# Substitutions in a minibinder against a SPOR domain-containing protein

The target is a SPOR domain-containing protein from Actinomycetes.

Target sequence: MPPERLFEIQIGFYATEEDAAQLTEGWTRLLDGRAVPYQLSVARQENSAATPLAEYYEDLPRQWRFGHPEADPGSRRIHQVRVGLLASRPQMDVLRDELTRVICPDPEHNSPCAVPWESGYTDSEESADTTDDLNQRYGHLL

Starting binder sequence: LKEEIKWVIEFNELVTRIAKKYLKALANGGGGKEPAPSLDAVLWFIRILIYETEKVIEKIKNQ

Computed backbone of the complex, before any changes:
């Protein structure tokens, strides 16, 4: 039985506020159904183009523009969802994949994803710095 | 045509960058500190790049 530890899954996405709200609801429903300790939070870029979030996910608006060459992005902003988890590594991998399928459910990729995204994760056991950071943020899940 | 070629070059630069992000994540055991697209996303963009490149090539050939 693989040991459980703290992870943080990060997903950046480029969406309207309406899409972000719907995605957040879908993610919450998914995570509640998996019965794992978690904490979900969402951040959004401010209107300034120089925000750290906008720099970190700069490829997402470009991806959207190339996928929608004649469309106005409108009110789309870069968002980041962070999901703190107490899980085994295999559980984290499965959940990360499932979370991204909420955004883009077509596994065949027969059409472009409406919401561009990128994902990563932080493993608490990767380094002393990540151990301290995740324990401070998510130690209450233990 | 000149503008279409410019767009294909810029798109190729984007596709190259996201493919490199994926390959870097793969080398790090499928995860890591930096965000990366999934393989599915990379393949989707490659399909678009192929399509747009073939359109430009066809226009050049049919001049």
């Amino acid at each position: 039985m693989p040991p459980e530890r703290l992870f943080e899954i990060q997903i950046g996405f480029y969406a309207t506020e309406e899409d972000a709200a719907q995605l957040t609801e879908g993610w919450t429903r998914l995570l509640d159904g998996r019965a794992v300790p978690y904490q979900l939070s969402v951040a959004r870029q401010e209107n300034s183009a120089a925000t750290p979030l906008a720099e970190y996910y700069e490829d997402l608006p470009r991806q959207w523009r190339f996928g929608h060459p004649e469309a106005d992005p409108g009110s789309r902003r870069i968002h980041q969802v962070r999901v703190g988890l107490l899980a085994s590594r295999p559980q984290m991998d499965v959940l990360r994949d499932e979370l991204t399928r909420v955004i883009c459910p077509d596994p065949e990729h027969n059409s472009p994803c409406a919401v561009p995204w990128e994902s990563g994760y932080t493993d608490s056991e990767e380094s002393a710095d990540t151990t301290d950071d995740l324990n401070q943020r998510y130690g209450h899940l233990l | 045509l000149k503008e279409e070629i410019k767009w294909v070059i810029e798109f190729n630069e984007l596709v190259t960058r996201i493919a490199k992000k994926y390959l870097k994540a793969l080398a790090n055991g499928g995860g890591g500190k930096e965000p990366a697209p999934s393989l599915d996303a990379v393949l989707w963009f490659i399909r678009i790049l192929i399509y747009e490149t073939e359109k430009v090539i066809e226009k050049i050939k049919n001049q």

All structures and binding effects described here are computed, and only experiments could confirm them.

## 1. Leu14→Glu/Asp40→Met

Leu14, in the binder's first helix, lies against target Asp59, Arg62, Gln63 and Phe66, while Asp40, in its second helix, touches target His109. Under Leu14→Glu/Asp40→Met, the interface is predicted to become weaker, so the starting design remains the running best.

The candidate cannot be placed reliably on the target, leaving no new contacts to interpret. Burying a carboxylate beside target Asp59 would plausibly be costly, although the methionine may also contribute.

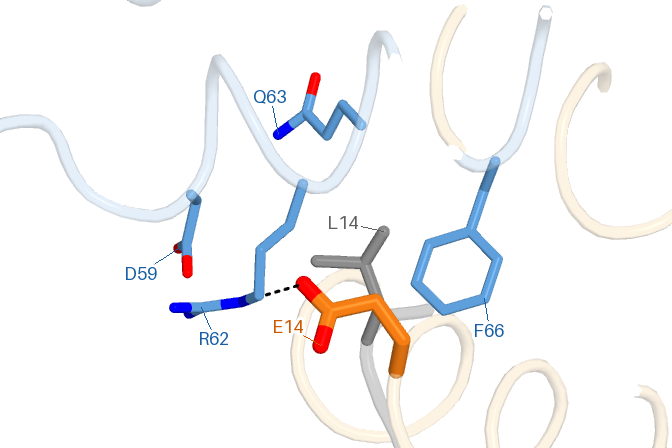
Binder Leu14→Glu is shown with target Asp59, Arg62, Gln63 and Phe66, with the old side chain gray, the new one orange and the target residues blue. Throughout, dashed lines are the polar contacts of just the one model drawn; only those that persist from model to model count as bonds in the text.

## 2. Gly29→Asp/Ala36→Arg

Both substitutions fall in the binder's loop, where the Gly29 backbone hydrogen-bonds to target Arg89 and Ala36 pairs backbone to backbone with target Ser119. Relative to the running best, Gly29→Asp/Ala36→Arg is likely detrimental to binding, and it is dropped.

Again, no trustworthy bound arrangement emerges. Backbone pairing requires a close approach that a long arginine might hinder, but the two effects cannot be separated.

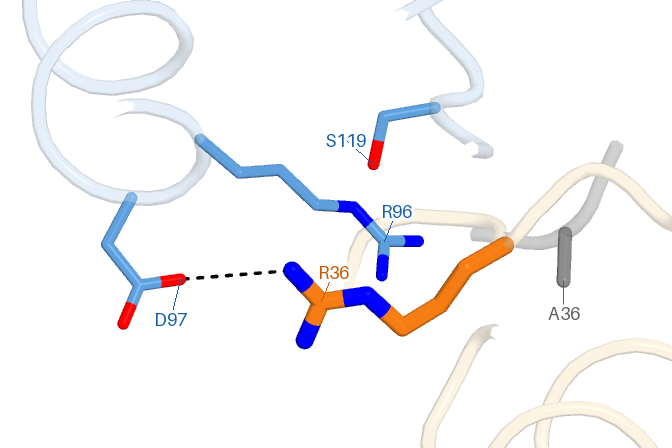
Binder Ala36→Arg is shown with target Arg96, Asp97 and Ser119.

## 3. Phe45→His

Phe45, in the binder's second helix, rests on target Gln63. The computed outcome of Phe45→His for engagement of the target is essentially no change, and phenylalanine stays.

Histidine only grazes Gln63, and binder Gly30 loses its backbone hydrogen bond to target Arg96. Either these contacts contribute little here, or something not evident in the contacts compensates.

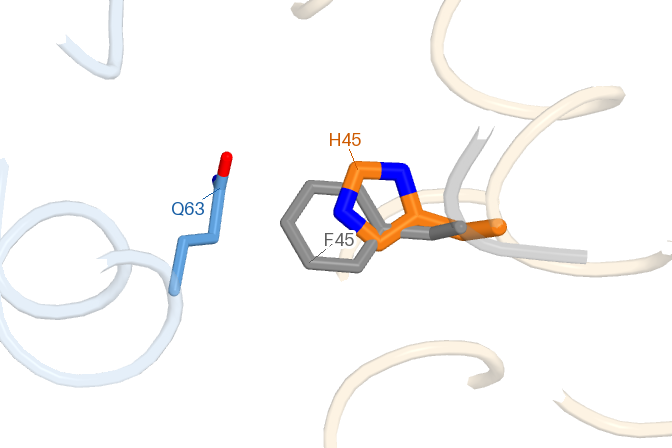
Binder Phe45→His is shown beside target Gln63.

## 4. Lys33→Pro/Asp40→Gly

Here Lys33→Pro/Asp40→Gly is examined. The backbone of binder Lys33 hydrogen-bonds to target Tyr56, and binder Asp40 contacts target His109. Predicted binding is greatly enhanced by the pair, and this candidate becomes the running best.

Pro33 keeps the hydrogen bond and Gly40 hardly reaches His109, so new contacts do not explain the gain. Proline restricts backbone rotation and may hold the loop near its bound shape, lowering the cost of ordering it. Alternatively, removing the aspartate may spare a charged group from shedding water. Either substitution, or both, could be responsible.

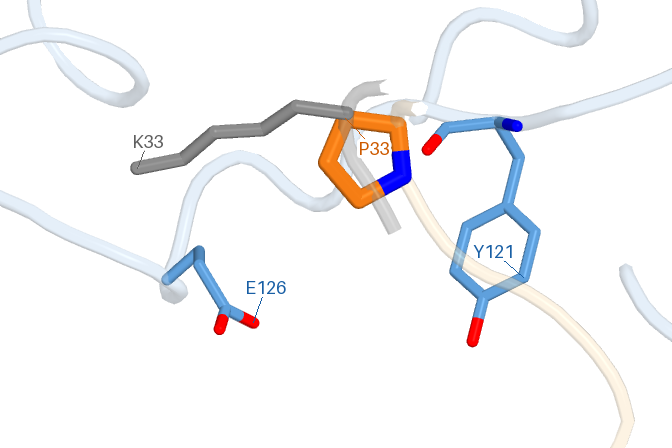
Binder Lys33→Pro is shown with target Tyr121 and Glu126.

## 5. Arg17→Lys/Trp44→Phe

Binder Arg17 lies against target Asp59 and forms a salt bridge with it, but also sits near the positive charge of target Arg62. Binder Trp44 covers target Ser111 and Pro112. Arg17→Lys/Trp44→Phe is likely a wash for binding and is not carried forward.

Lys17 bridges to both Glu58 and Asp59 of the target, and Phe44 contacts target His109, Ser111 and Pro112. Better charge pairing might be offset by the smaller ring, or both changes might simply matter little.

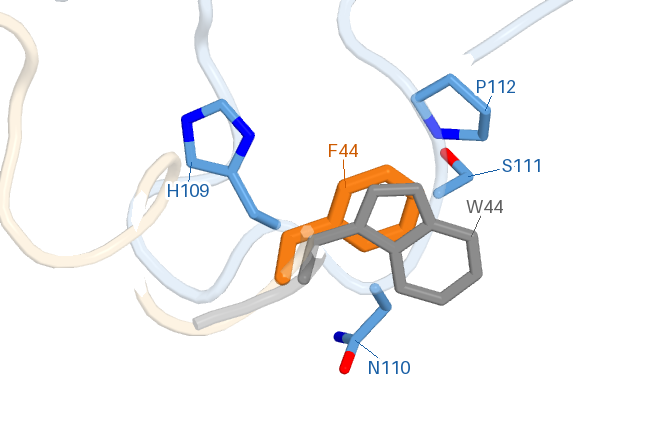
Binder Trp44→Phe is shown with target His109, Asn110, Ser111 and Pro112.

## 6. Arg17→Trp

This substitution puts a neutral aromatic side chain in place of binder Arg17, the salt-bridge partner of target Asp59. The Arg17→Trp variant shows reduced predicted binding, so the running best stands.

Tryptophan spreads across target Glu58, Asp59 and Arg62 but cannot form the salt bridge. Elsewhere, binder Leu14 loses target Asp59, and contact with target Glu118 passes from binder Pro35 to Pro37. Covering this charged patch seems a poor exchange for complementing its charge.

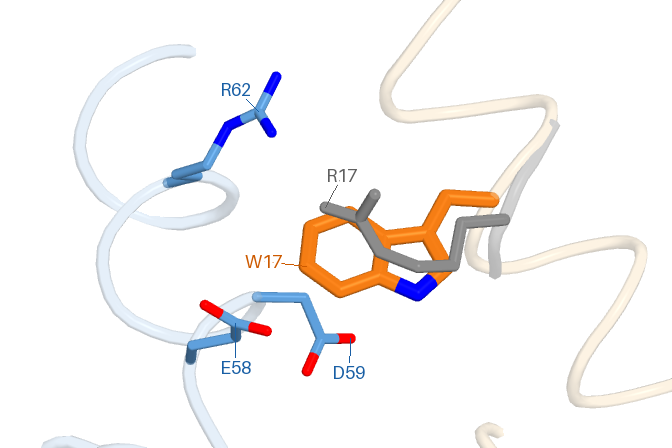
Binder Arg17→Trp is shown with target Glu58, Asp59 and Arg62.

## 7. Glu10→Ile/Ile18→Lys

In the binder's first helix, Glu10 brushes target Arg62 and Phe66, and Ile18 leans on target Asp59. Under Glu10→Ile/Ile18→Lys, the interface is expected to become weaker, and neither substitution is kept.

The new contacts look attractive and do not explain the loss: Ile10 meets target Phe66, while Lys18 hydrogen-bonds to target Gln63 and forms a salt bridge with target Glu118. One possibility is that partly burying the lysine costs more than these interactions return.

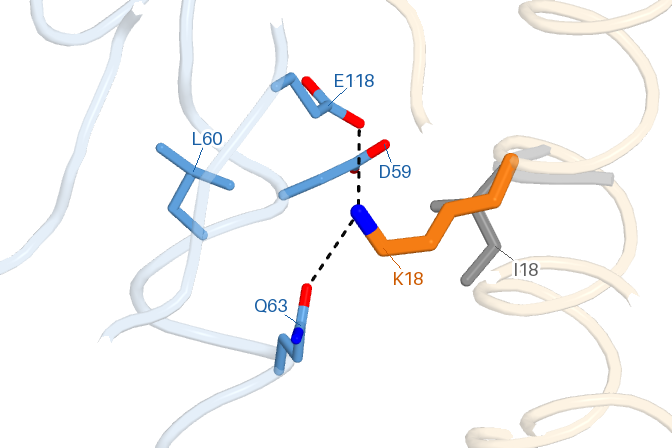
Binder Ile18→Lys is shown with target Asp59, Leu60, Gln63 and Glu118.

## 8. Ile18→Met

Binder Ile18, which touches target Asp59, now changes alone. Relative to the running best, Ile18→Met is predicted to be beneficial for binding, and it is carried forward with Pro33 and Gly40.

Met18 settles against target Gln63, and binder Pro37 gains contact with target Glu118. Unbranched and flexible, methionine probably reaches a surface that isoleucine fits less well, and unlike lysine it brings no charge there.

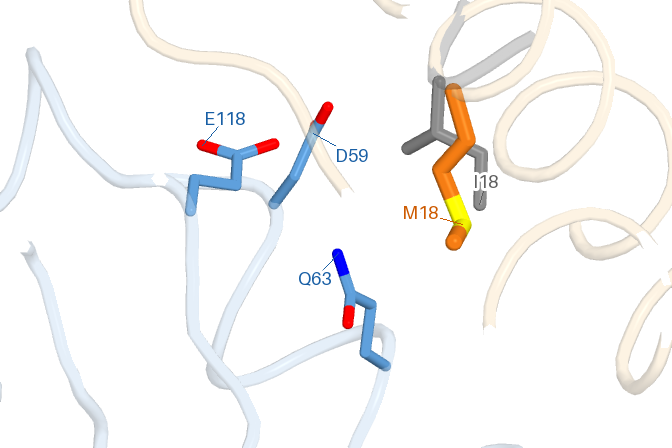
Binder Ile18→Met is shown with target Asp59, Gln63 and Glu118.

## 9. Ala41→Gln

Ala41, in the binder's second helix, makes only marginal contact with target His109. The modelled outcome of Ala41→Gln is no appreciable change in engagement, and alanine stays.

Glutamine reaches target His109 and Trp117, hydrogen-bonding to the latter's backbone. Binder Phe45 gains target Phe66, while binder Pro37 loses target Glu118. A new hydrogen bond often just replaces one made with water, which may be why the additions bring no net benefit.

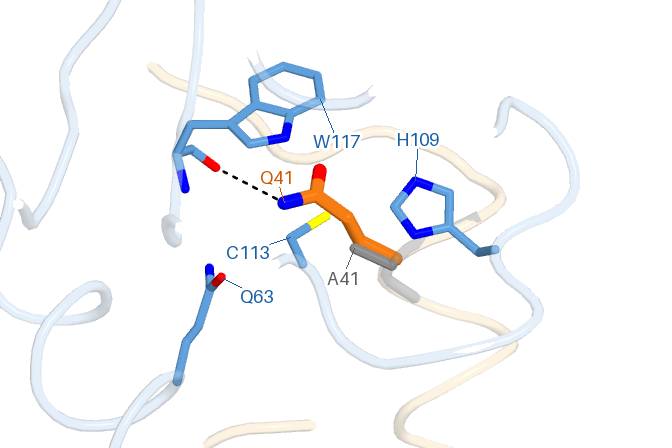
Binder Ala41→Gln is shown with target Gln63, His109, Cys113 and Trp117.

## 10. Arg17→Lys/Trp44→Phe

Here Arg17→Lys/Trp44→Phe is examined with binder Met18 in place. Arg17 still pairs with target Asp59 near target Arg62, and Trp44 now touches target Gly67 and the stretch from His109 to Pro112. Predicted binding is about unaffected, and the running best is unchanged.

Lys17 again bridges to target Glu58 and Asp59, while Phe44 gives up target Gly67 and Asn110. This would fit a trade between charge pairing and packing, though it does not establish one.

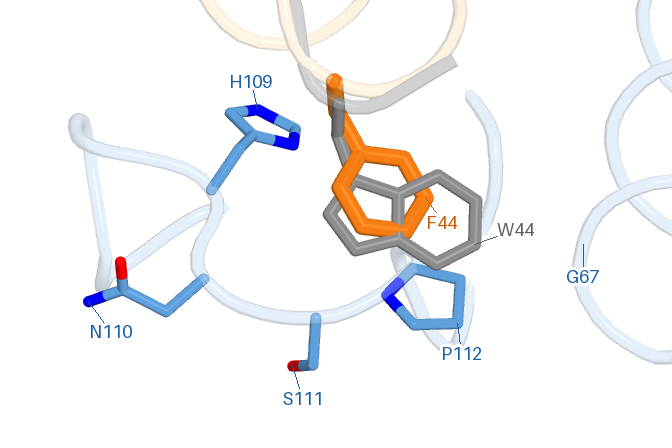
Binder Trp44→Phe is shown with target Gly67, His109, Asn110, Ser111 and Pro112.

## 11. Trp7→Leu/Gly32→Tyr

Binder Trp7 lies on target Phe66, and binder Gly32 shares a backbone hydrogen bond with target Tyr121. Trp7→Leu/Gly32→Tyr is likely a large setback for binding and is discarded.

Leu7 scarcely reaches Phe66, and Tyr32 loses the hydrogen bond, only skimming Tyr121. Leucine may be too small to replace the indole ring, and tyrosine may disfavor a backbone shape open to glycine. With two attachment points disturbed together, neither can take all the blame.

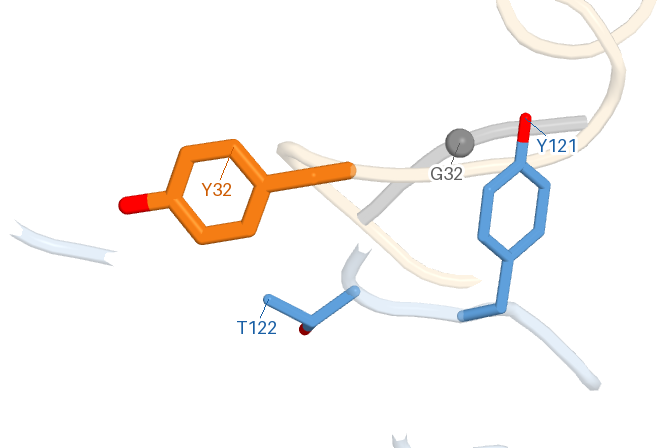
Binder Gly32→Tyr is shown with target Tyr121 and Thr122.

## 12. Gly32→Trp/Phe45→Val

Binder Gly32 pairs with the backbone of target Tyr121, and binder Phe45 contacts target Gln63 and Gly67. The Gly32→Trp/Phe45→Val variant shows sharply reduced predicted binding and is set aside.

Trp32 preserves the backbone bond, but Val45 makes no lasting contact with the target. Since histidine is tolerated at binder position 45 with little contact, lost packing may not be the whole explanation. Valine's modest helix propensity or strain in the loop could also contribute.

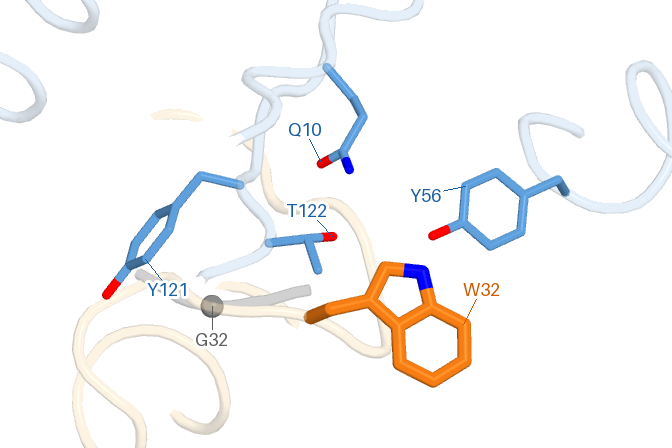
Binder Gly32→Trp is shown with target Gln10, Tyr56, Tyr121 and Thr122.

## 13. Phe11→Leu/Arg17→Lys

Binder Phe11 sits against target Phe66, and binder Arg17 bridges to target Asp59 close to target Arg62. Under Phe11→Leu/Arg17→Lys, the interface is predicted to become stronger, and both substitutions enter the running best.

Leu11 retains the Phe66 contact, and Lys17 pairs with target Glu58 and Asp59. Binder Trp7 adds target Arg65 and Pro69, and binder Phe45 adds target Phe66. The smaller leucine may let these rings settle closer, while lysine may ease repulsion from Arg62. Neither substitution is tried alone, so the credit belongs to the pair.

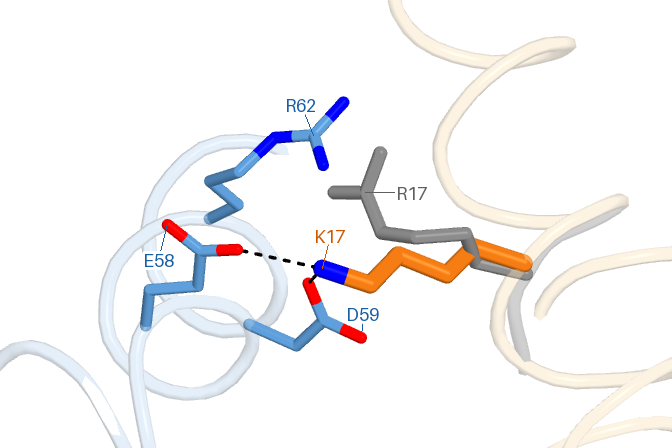
Binder Arg17→Lys is shown with target Glu58, Asp59 and Arg62.

## 14. Gly29→Glu

Binder Gly29 holds target Arg89 through a backbone hydrogen bond. Relative to the running best, Gly29→Glu is likely neutral for binding, and it is not adopted.

Glu29 keeps that bond without adding a salt bridge, and the backbone of binder Gly31 gains a hydrogen bond to target Tyr121. Because position 29 acts through its main chain, it can apparently carry this side chain without cost or benefit.

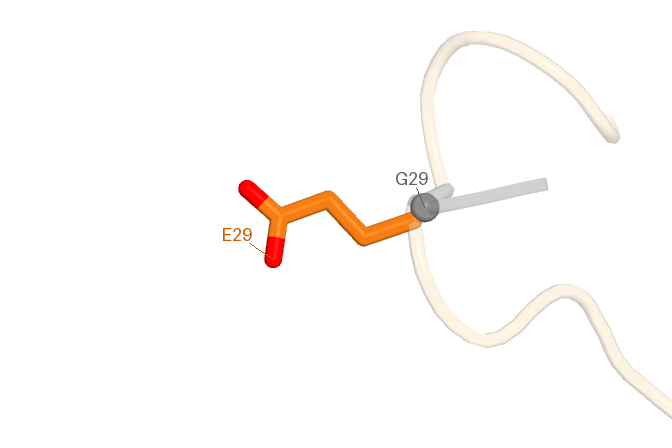
Binder Gly29→Glu is shown with no target residue near enough to draw.

## 15. Gly29→Ile/Ala41→Leu

Binder Gly29 bonds to target Arg89, while binder Ala41 has no persistent target contact in the running best. The computed outcome of Gly29→Ile/Ala41→Leu for engagement of the target is a loss, and the pair is dropped.

Ile29 keeps the backbone bond, and Leu41 meets target His109. Binder Ser38 gains a hydrogen bond to that histidine, while binder Pro37 leaves target Glu118. These contacts do not clearly explain the result, though either bulky residue might shift the loop.

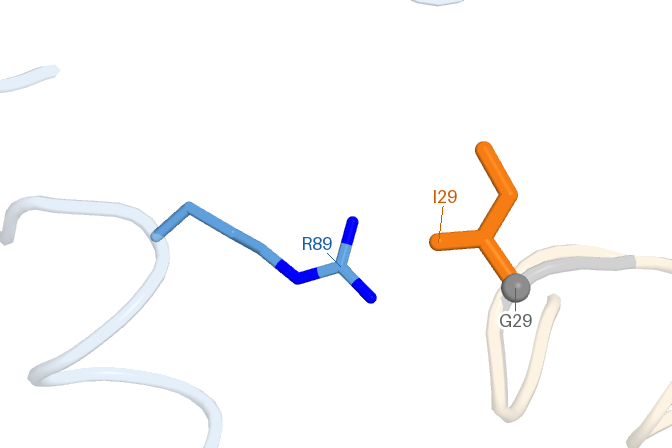
Binder Gly29→Ile is shown beside target Arg89.

## 16. Lys17→Glu/Met18→Arg

Here Lys17→Glu/Met18→Arg is examined. Binder Lys17 forms salt bridges with target Glu58 and Asp59, and binder Met18 rests on target Gln63. Predicted binding is greatly diminished, and the running best stands.

The candidate's position on the target is too uncertain to assign contacts. Glutamate would probably be repelled by the two acidic residues, and arginine introduces charge at position 18, as lysine does in candidate 7. Both may contribute.

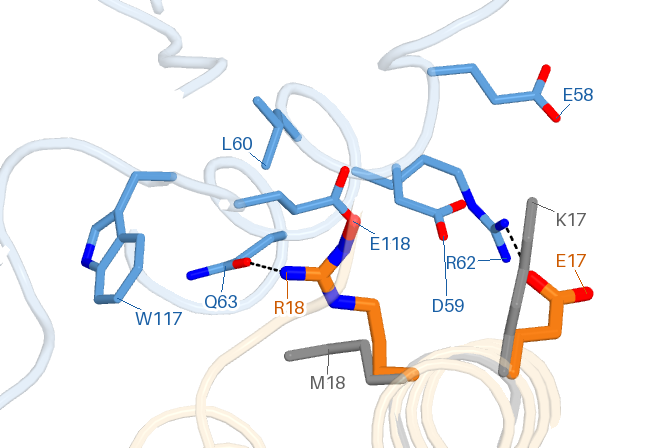
Binder Lys17→Glu/Met18→Arg is shown with target residues including Glu58, Asp59, Gln63 and Glu118.

## 17. Ser38→Leu

Ser38, late in the binder's loop, nestles against target Trp117. Ser38→Leu is predicted to be a large setback for binding, and serine stays.

Leu38 contacts target Glu118 instead, and the effects spread along the loop. Binder Gly30 loses its hydrogen bond to target Arg96, and binder Pro33 and Pro35 lose their hold on target Tyr56. Binder Glu34 gains a salt bridge to target Arg96 and a backbone bond to target Ser119, evidently without compensating. The larger side chain seems to push the loop into a less favorable alignment.

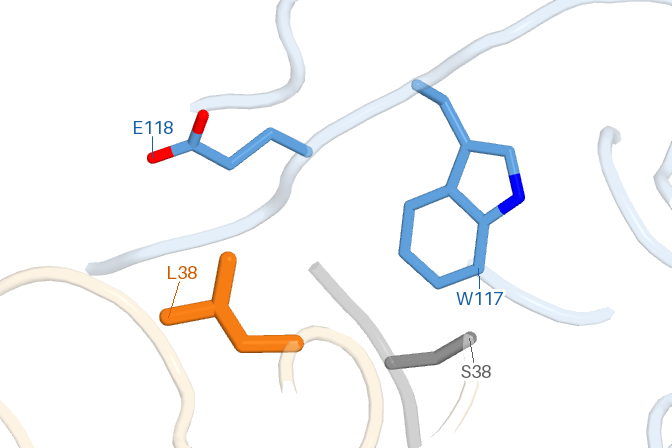
Binder Ser38→Leu is shown with target Trp117 and Glu118.

## What the target wants from a binder

The best design overall is candidate 13, which carries Phe11→Leu/Arg17→Lys/Ile18→Met/Lys33→Pro/Asp40→Gly. It is predicted to bind far better than the starting design, and its interface is modelled with confidence.

Final binder sequence: LKEEIKWVIELNELVTKMAKKYLKALANGGGGPEPAPSLGAVLWFIRILIYETEKVIEKIKNQ

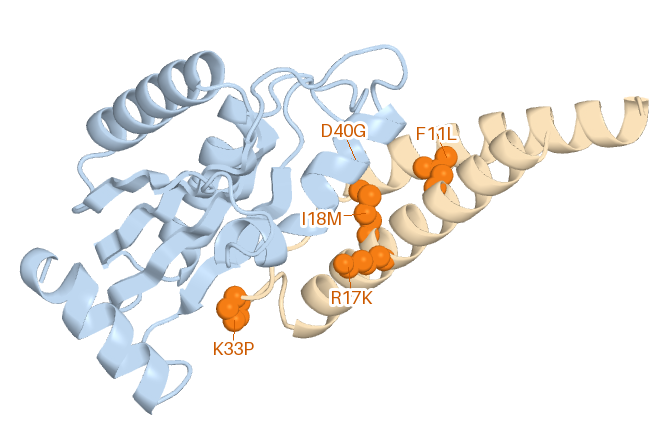
The whole final complex is shown with the target pale blue, the binder pale orange and the side chains that differ from the start as orange spheres.

On the binder's first helix, the predictions favor a hydrophobic group of Trp7, Leu11 and Leu14 around target Phe66, with a flexible, uncharged Met18 against target Gln63. Positive charge belongs beside this group, where binder Lys17 pairs with target Glu58 and Asp59, and binder Lys21 with target Asp59 and Glu118.

The binder's loop works largely through its backbone: Gly29, Gly30, Gly32, Pro33 and Ala36 hydrogen-bond to target Arg89, Arg96, Tyr121, Tyr56 and Ser119, respectively. Binder Pro35 and Pro37 add packing at target Glu118, and a small Ser38 fits against target Trp117. On the second helix, the favored design places Trp44 on target Ser111 and Pro112, and Phe45 on target Gln63, Phe66 and Gly67. Binder Pro33 and Gly40 together bring the largest predicted gain.

The predictions argue most directly against leucine at binder position 38 and tryptophan at 17. Paired substitutions also caution, less decisively, against charge at 14 or 18, an acid at 17, bulk at 32 or 36, and smaller aliphatic residues at 7 or 45. Overall, they favor a well-seated loop and matched charges over simply adding contacts.